Mutations in an antibody Fv against phytepsin

The target was the saposin B-type domain of barley (Hordeum vulgare) phytepsin.

Target sequence: VVSQECKTIVSQYGQQILDLLLAETQPKKICSQVGLCTFDGTRGVSAGIRSVVDDEPVKSNGLRADPMCSACEMAVVWMQNQLAQNKTQDLILDYVNQLCNRLPSP

Starting Fv, each chain numbered sequentially: VH: EVQLVQSGAEVKKPGESLKISCKGSGYDFTDGYIGWVRQMPGKGLEWMGLIIPLWDYTEYSPSFQGQVTISADKSITTAYLQWSSLKASDTAMYYCARLGFVSGEGGDSWGQGTLVTVSS VL: DIVMTQTPLSSPVTLGQPASISCRSSQSLLNSDGKNYLSWLQQRPGQPPRLLIYEASNRASGVPDRFSGSGAGTDFTLKISRVEAEDVGVYYCMQDVYWTATFGGGTKVEIK

The two are predicted to dock like this:
């Protein structure tokens, strides 16, 4: 995961992610719902395929499998933590964008 | 008040295992990361590696990769440094430090240190 | 692998006189957010390190104003305007531009 993918997630998907968190969408489903991961949460095939195949889904173990998916999952965790601290949406987006600046830039 | 409290001093023999702890309090443990720092007797500070508890992500300095294991338990806000087989050269003071994700969050906090003595 | 080079190795100082410590990095510590990720730490005898200065020039809470930091990019300086007995110890520069930190070799400040 690098700074550029992180900033892209915050700038293009940040408000959408926050809206889903405020609507109490399960955090593990957000990145598949916005189309950045092919699996729910840190695992698996999309929800639509899951309703057809009713067996154990494949789990994603790494933030390195897909840079955009990994960046999204990281952003969801960070935003959820900031929401628990009663910060405003604008403050959360700014804070998470600043966290992106600490990631390596190739 | 941010505090990091480390486990007590250890006297061990070569080949023994050891796990020392660093308990954080007074802040959100998932806000920032924990670094482990070695200070050999009479020497400077050496960065060993880190854990980001929020992401359950670890990274090691090259000279410590494969030599130690860093871990954390978010439910008790505690980070760990672990050796499977101690060497006499592991005799040192070990500090944990909390660092912010953003520099303006400041001040790190440092644990009081854990002295590890490894001798026959 | 950002190397931090610190000078001098030892700085014996008369009480009330200034001290100056230099730190040079092998790469710029200026991040894309416009901040220099350089900190100064103080380690008094027998104590853990303590943050003095962050972002090159900002004093940490509770740090006396006789301590000041300056510099940008690759060259940084810590100054103590009037050394007091309690300032004895080893001072380290530290960078954490990315996740992994690295330290300078340390400067021992002592009263002569």
């Amino acid at each position: 995961v690098v700074s550029q993918e992180c900033k892209t997630i915050v700038s293009q998907y940040g408000q959408q992610i926050l809206d889903l968190l405020l609507a109490e969408t399960q955090p593990k489903k957000i990145c598949s719902q916005v189309g950045l991961c092919t699996f729910d949460g840190t695992r698996g095939v999309s929800a639509g395929i899951r309703s057809v195949v009713d067996d154990e889904p494949v789990k994603s173990n790494g933030l390195r499998a897909d840079p955009m998916c990994s960046a999204c999952e990281m952003a969801v965790v960070w935003m959820q933590n900031q929401l628990a601290q009663n910060k405003t949406q604008d403050l959360i987006l700014d804070y998470v964008n600043q966290l992106c600046n600490r990631l390596p830039s190739p | 008040e941010v505090q990091l409290v480390q486990s007590g001093a250890e006297v061990k023999k070569p080949g023994e295992s050891l796990k020392i702890s660093c308990k954080g309090s007074g802040y959100d443990f998932t806000d920032g990361y924990i670094g482990w720092v070695r200070q050999m007797p009479g020497k400077g500070l050496e960065w060993m590696g880190l854990i980001i508890p929020l992401w359950d992500y670890t990274e090691y300095s090259p000279s410590f990769q494969g030599q130690v294991t860093i871990s954390a338990d978010k439910s008790i806000t505690t980070a760990y440094l672990q050796w499977s087989s101690l060497k006499a050269s592991d005799t040192a003071m070990y500090y944990c430090a909390r660092l912010g994700f953003v520099s303006g969050e400041g001040g790190d906090s440092w644990g009081q240190g854990t002295l590890v003595t490894v001798s026959s | 692998d950002i190397v931090m080079t610190q000078t001098p190795l030892s700085s014996p100082v008369t009480l009330g006189q200034p001290a100056s410590i230099s730190c040079r990095s092998s790469q710029s510590l200026l991040n894309s957010d416009g901040k220099n990720y350089l900190s100064w730490l103080q380690q008094r005898p027998g104590q853990p390190p303590r943050l003095l200065i962050y972002e090159a020039s900002n004093r940490a809470s509770g740090v006396p104003d006789r301590f000041s930091g300056s510099g940008a990019g690759t060259d940084f300086t810590l100054k103590i305007s009037r050394v007091e007995a309690e300032d004895v110890g080893v001072y380290y520069c530290m960078q954490d531009v990315y996740w992994t930190a690295t330290f300078g070799g340390g400067t021992k400040v002592e009263i002569k």

Nothing here was measured: the structures and the binding outcomes are all predictions.

1. The first mutant combined heavy F101→Q and V102→Q with light N31→Y and D96→E, and was expected to hurt binding. In the starting parent sequence, heavy F101 and V102 together covered target Y95, Q98 and L99, light N31 hydrogen-bonded to the target N101 backbone, and light D96 formed a salt bridge with target R102. The mutant could not be placed reliably. Polar glutamines probably suited that largely hydrophobic patch poorly, but the four effects could not be separated.

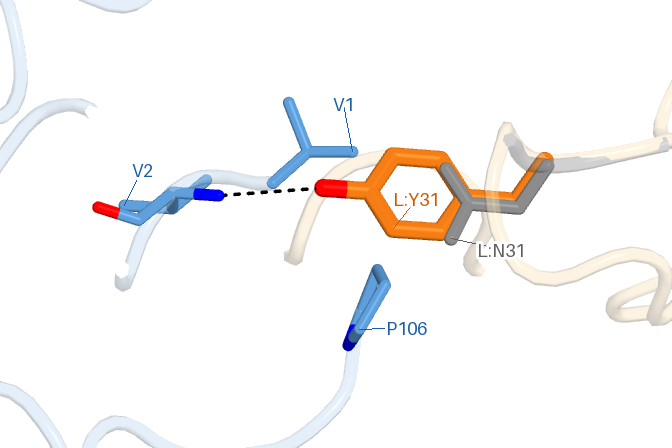
Light N31→Y near target V1, V2 and P106, with the old binder overlaid on the new pose, the old side chain gray, the new one orange and target residues blue. Here and below, any dashes link polar atoms that lie close in one sampled model; the text follows the consensus of the predictions, so the two can differ.

2. Heavy L54→A was expected to make little difference. This CDR-H2 leucine had rested against target V77, W78 and N81; in a shifted pose, alanine met target M74 and W78. Heavy T30 gained contacts with that helix while CDR-H3 lost some of its own, so the changes may have cancelled. Leucine stayed.

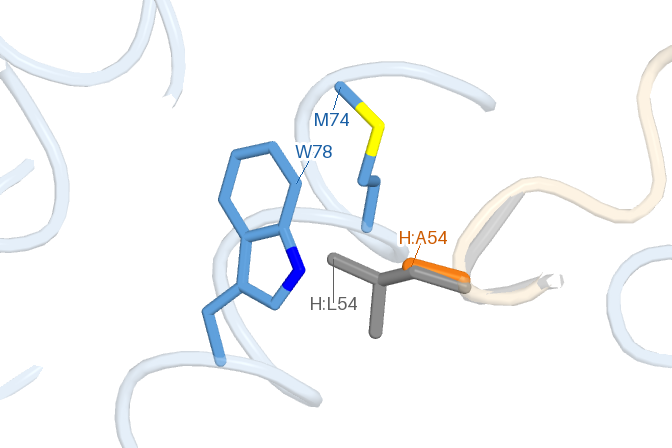
Heavy L54→A beside target M74 and W78, with the old binder overlaid on the new pose.

3. Heavy V102→A with light V97→T, Y98→W and W99→F was expected to hurt badly. In the parent sequence, light Y98 and W99 both lay against target L103, while light V97 only grazed target R102. No dependable pose emerged. Trimming heavy V102 while reshaping CDR-L3 may have loosened two neighbouring parts of the interface at once.

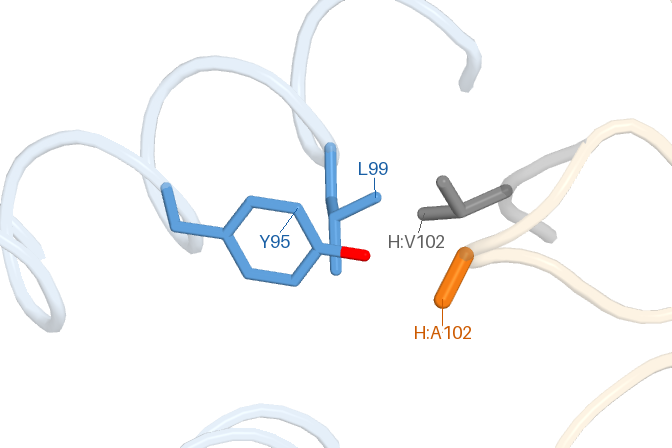
Heavy V102→A beside target Y95 and L99, with the old binder superimposed on the new pose.

4. Heavy W55→I and F101→L with light S32→D and W99→F were expected to help greatly. Heavy I55 reached target M74, V77 and W78, where tryptophan had met only M74, and heavy L101 preserved the phenylalanine's contacts. Light D32 added a salt bridge to target K7, and light F99 touched target R102 as well as L103. Heavy CDR-H1 lost hydrogen bonds, so better nonpolar fit and the new charge pair may have outweighed them. All four mutations entered the parent sequence.

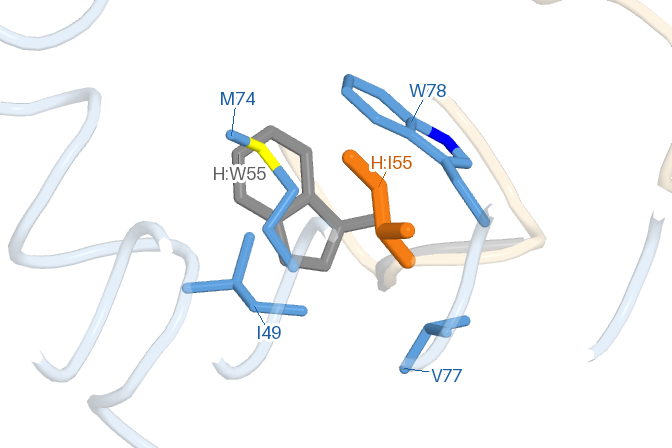
Heavy W55→I among target I49, M74, V77 and W78, with the old binder overlaid on the new pose.

5. On its own, light F99→D was expected to hurt severely. The phenyl ring had lain against target R102 and L103, and with aspartate the pose became uncertain. An acid near an arginine might look attractive, but this position apparently needed a nonpolar face for the arginine's stem and the adjoining leucine.

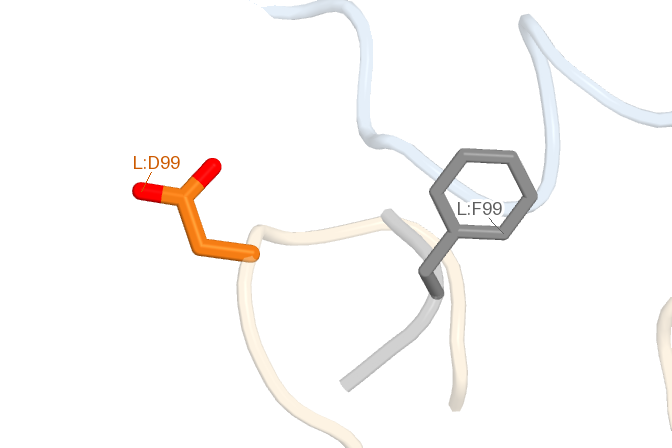
Light F99→D, with the old binder overlaid on the new pose and no target residue near enough to draw.

6. The reversion heavy I55→W was expected to hurt. Tryptophan retained the isoleucine's partners, added target V45, I49 and L99, and hydrogen-bonded to the target M74 backbone; CDR-H1 also regained hydrogen bonds. However, heavy V102 left target Y95 and light F99 left target L103. The compact isoleucine probably fitted the interface as a whole better, despite touching less.

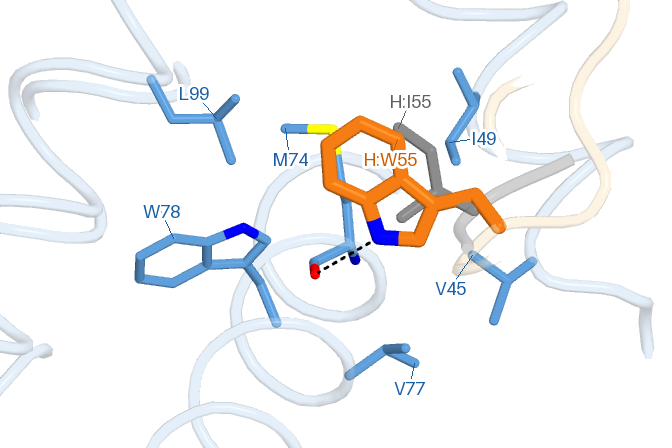
Heavy I55→W among target V45, I49, M74, V77, W78 and L99.

7. Pairing heavy Y33→F with heavy S103→P was expected to help slightly. Either ring at heavy 33 only brushed target R102, but proline settled against this arginine, which serine had hardly reached. The pose shifted: light Y98 and F99 gained backbone hydrogen bonds to target R102 and heavy E59 met target P104, while the losses included the light D32 salt bridge. Proline may have steadied CDR-H3, though its effect was not isolated. Both mutations were carried forward.

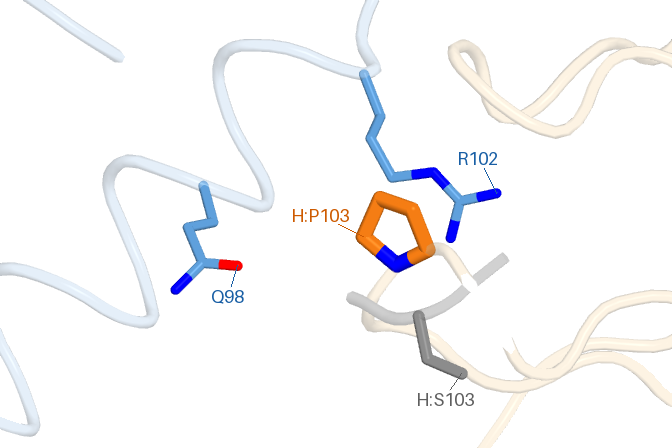
Heavy S103→P beside target Q98 and R102.

8. Heavy F33→Y with light F99→Q was expected to hurt a great deal. The Fv adopted a different pose, with the tyrosine hydrogen-bonded to target R102. Glutamine gave up the phenylalanine's hold on target R102 and L103 for contacts with P104 and S105. Given mutant 5, losing the light-chain ring was the likelier cause.

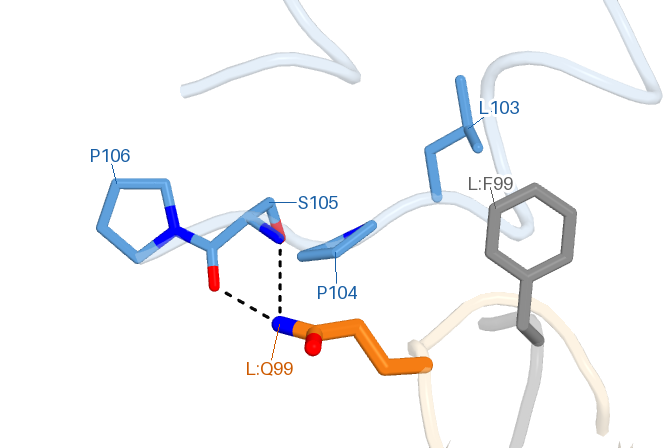
Light F99→Q near target L103, P104, S105 and P106, with the old binder superimposed on the new pose.

9. A mutant carrying heavy I55→W and Y57→K with light Y98→F and F99→Y was expected to hurt markedly. Heavy Y57 had leaned on target L103, and both light-chain rings on target R102. Without a trustworthy new pose, the contacts could not explain the result, although heavy W55 had already been unfavourable alone.

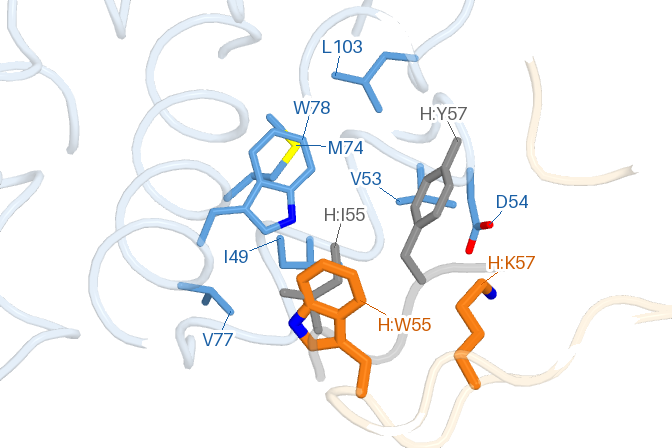
Heavy I55→W and Y57→K with nearby target residues including M74, V77, W78 and L103.

10. Together, heavy E59→V and L101→W were expected to hurt considerably. Valine lost the glutamate's contact with target P104. Tryptophan kept the backbone hydrogen bond to target R102 but, in a shifted pose, lay against target M74, V77 and W78, while heavy I55 lost the latter two. The large ring seemed to compete with CDR-H2 for the same surface.

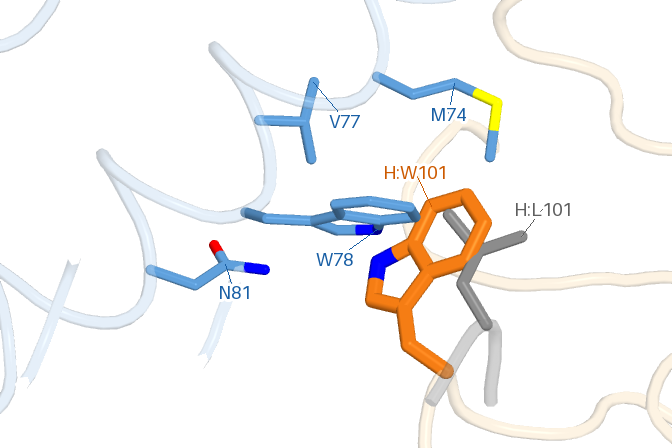
Heavy L101→W beside target M74, V77, W78 and N81, with the old binder overlaid on the new pose.

11. For heavy L99→R, essentially no change was expected. The leucine had made no consistent target contact, and arginine brought a positive charge close to target R102. Any repulsion was apparently mild or offset, perhaps by a new contact between heavy Q65 and target V58. The mutation was not kept.

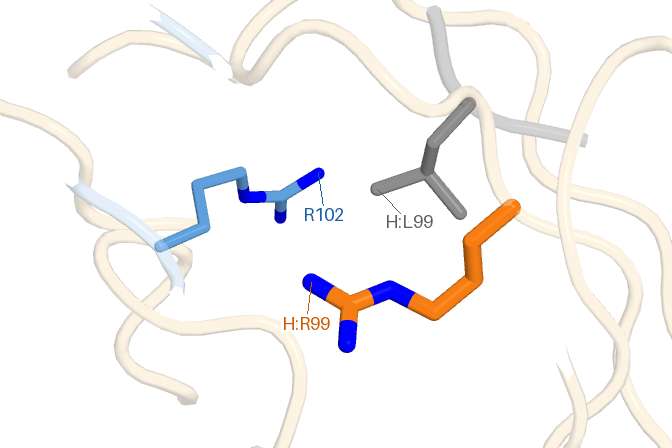
Heavy L99→R near target R102.

12. Heavy P103→Y with light V97→Y was expected neither to help nor to hurt. Heavy Y103 extended the proline's packing from target R102 to N101, whereas light Y97 lost the valine's backbone hydrogen bond to R102. The light D96 salt bridge also disappeared. New contacts, including a hydrogen bond from light N31 to target Q98, may have compensated. The parent sequence stood.

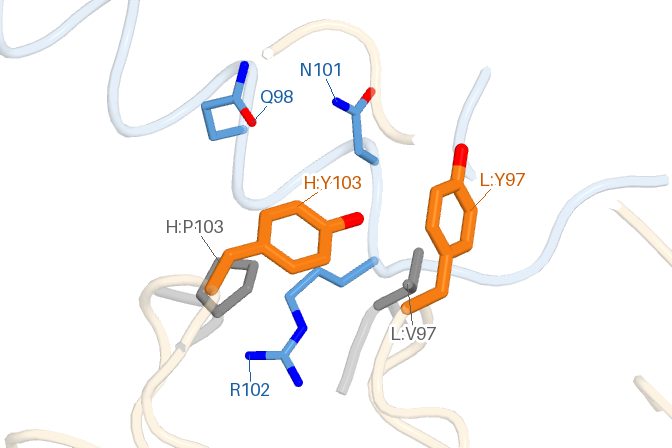
Heavy P103→Y and light V97→Y around target Q98, N101 and R102.

13. Combining heavy L54→A and I55→W with light Y98→F and F99→Y was expected to hurt badly. These mutations altered both the aliphatic pair around target V77 and the aromatic pair on target R102, and no reliable pose resulted. The three shared with mutant 9 were the natural suspects, but neither light-chain mutation was tested alone.

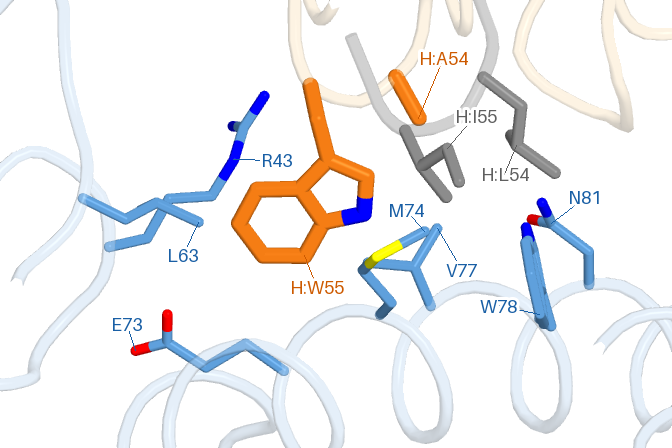
Heavy I55→W and L54→A with nearby target residues including M74, V77, W78 and N81.

14. Heavy I52→Y, E59→W and L101→W with light F99→D were expected to hurt. As the pose shifted, light D99 left target R102 and L103 to hydrogen-bond with S105, and heavy I55 lost target V77 and W78. Heavy W59 spread across target R102, L103 and P104, heavy Y52 met target M74, and heavy W101 lay on target W78, Q98 and L99. The added rings may have partly replaced the missing phenylalanine.

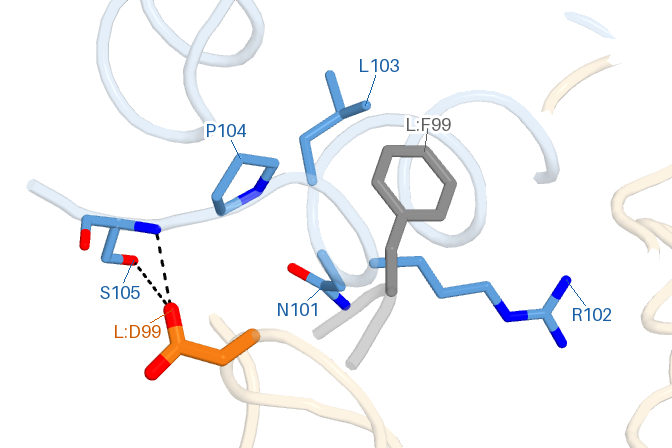
Light F99→D near target N101 through S105, with the old binder superimposed on the new pose.

15. Light T100→L was expected to help, and joined the parent sequence. Neither threonine nor leucine at this CDR-L3 position touched the target consistently. Elsewhere, heavy L101 regained target L99 and light Y98 lost its backbone hydrogen bond to target R102. The contacts gave no clear explanation; an indirect effect on the loop carrying light F99 was one possibility.

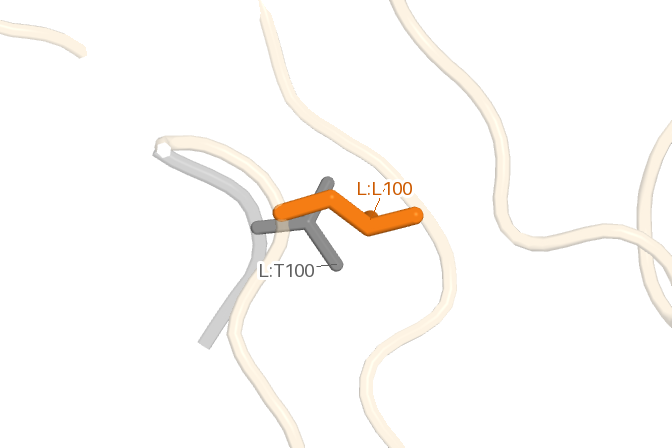
Light T100→L, with no target residue close enough to draw.

16. In this updated parent sequence, heavy I55→W was expected to hurt. Tryptophan kept target M74 and W78 but traded V77 for L103, and light D32 gained a hydrogen bond to target N101. The contacts differed from those in mutant 6 while the outcome agreed, suggesting a problem of bulk or shape more than any single lost contact.

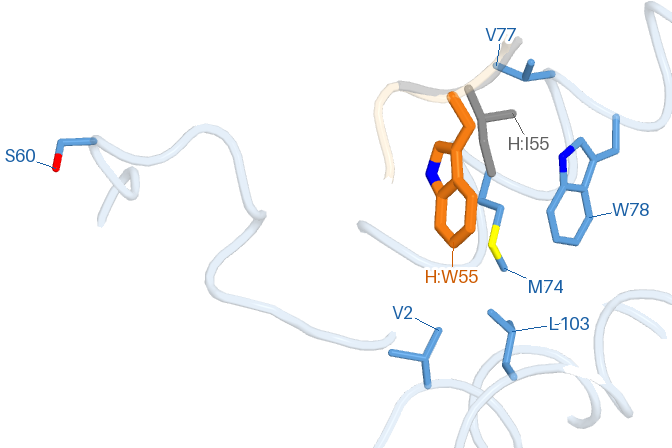
Heavy I55→W among target V2, S60, M74, V77, W78 and L103.

The best design overall was mutant 15, predicted to bind far better than the starting Fv. It carried heavy Y33→F, W55→I, F101→L and S103→P, and light S32→D, W99→F and T100→L.

Final sequence: VH: EVQLVQSGAEVKKPGESLKISCKGSGYDFTDGFIGWVRQMPGKGLEWMGLIIPLIDYTEYSPSFQGQVTISADKSITTAYLQWSSLKASDTAMYYCARLGLVPGEGGDSWGQGTLVTVSS VL: DIVMTQTPLSSPVTLGQPASISCRSSQSLLNDDGKNYLSWLQQRPGQPPRLLIYEASNRASGVPDRFSGSGAGTDFTLKISRVEAEDVGVYYCMQDVYFLATFGGGTKVEIK

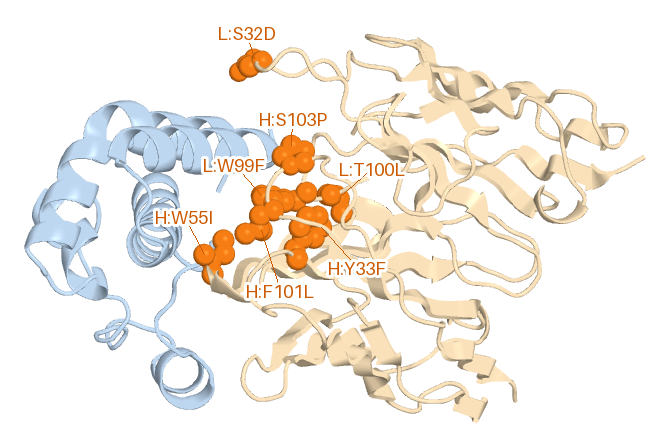
The whole final complex, with the target pale blue, the binder pale orange and side chains that differ from the start as orange spheres.

The predictions favoured a binder that enclosed target R102 and covered the hydrophobic surface beside it. In the confidently modelled final complex, light D96 supplied the counter-charge, the backbones of heavy G100 and L101 and light D96, V97 and F99 supplied hydrogen bonds, and heavy P103 and light Y98 pressed against the arginine. Phenylalanine was the preferred residue at light 99, where it spanned target W78, L99, R102 and L103. Heavy Y57 and E59 extended the interface over target L103 and P104.

On the target's helices, the predictions favoured medium-sized aliphatic side chains, most clearly heavy I55 against target M74, V77 and W78. Heavy L101 and V102 covered target L99 and Y95, while heavy L54 tolerated alanine. Leucine was also preferred at light 100, despite making no steady target contact. The predictions argued against tryptophan at heavy 55, aspartate and probably glutamine at light 99, and, less certainly, tryptophan at heavy 101. Extra contacts from bulkier or more polar side chains were no guarantee of better predicted binding.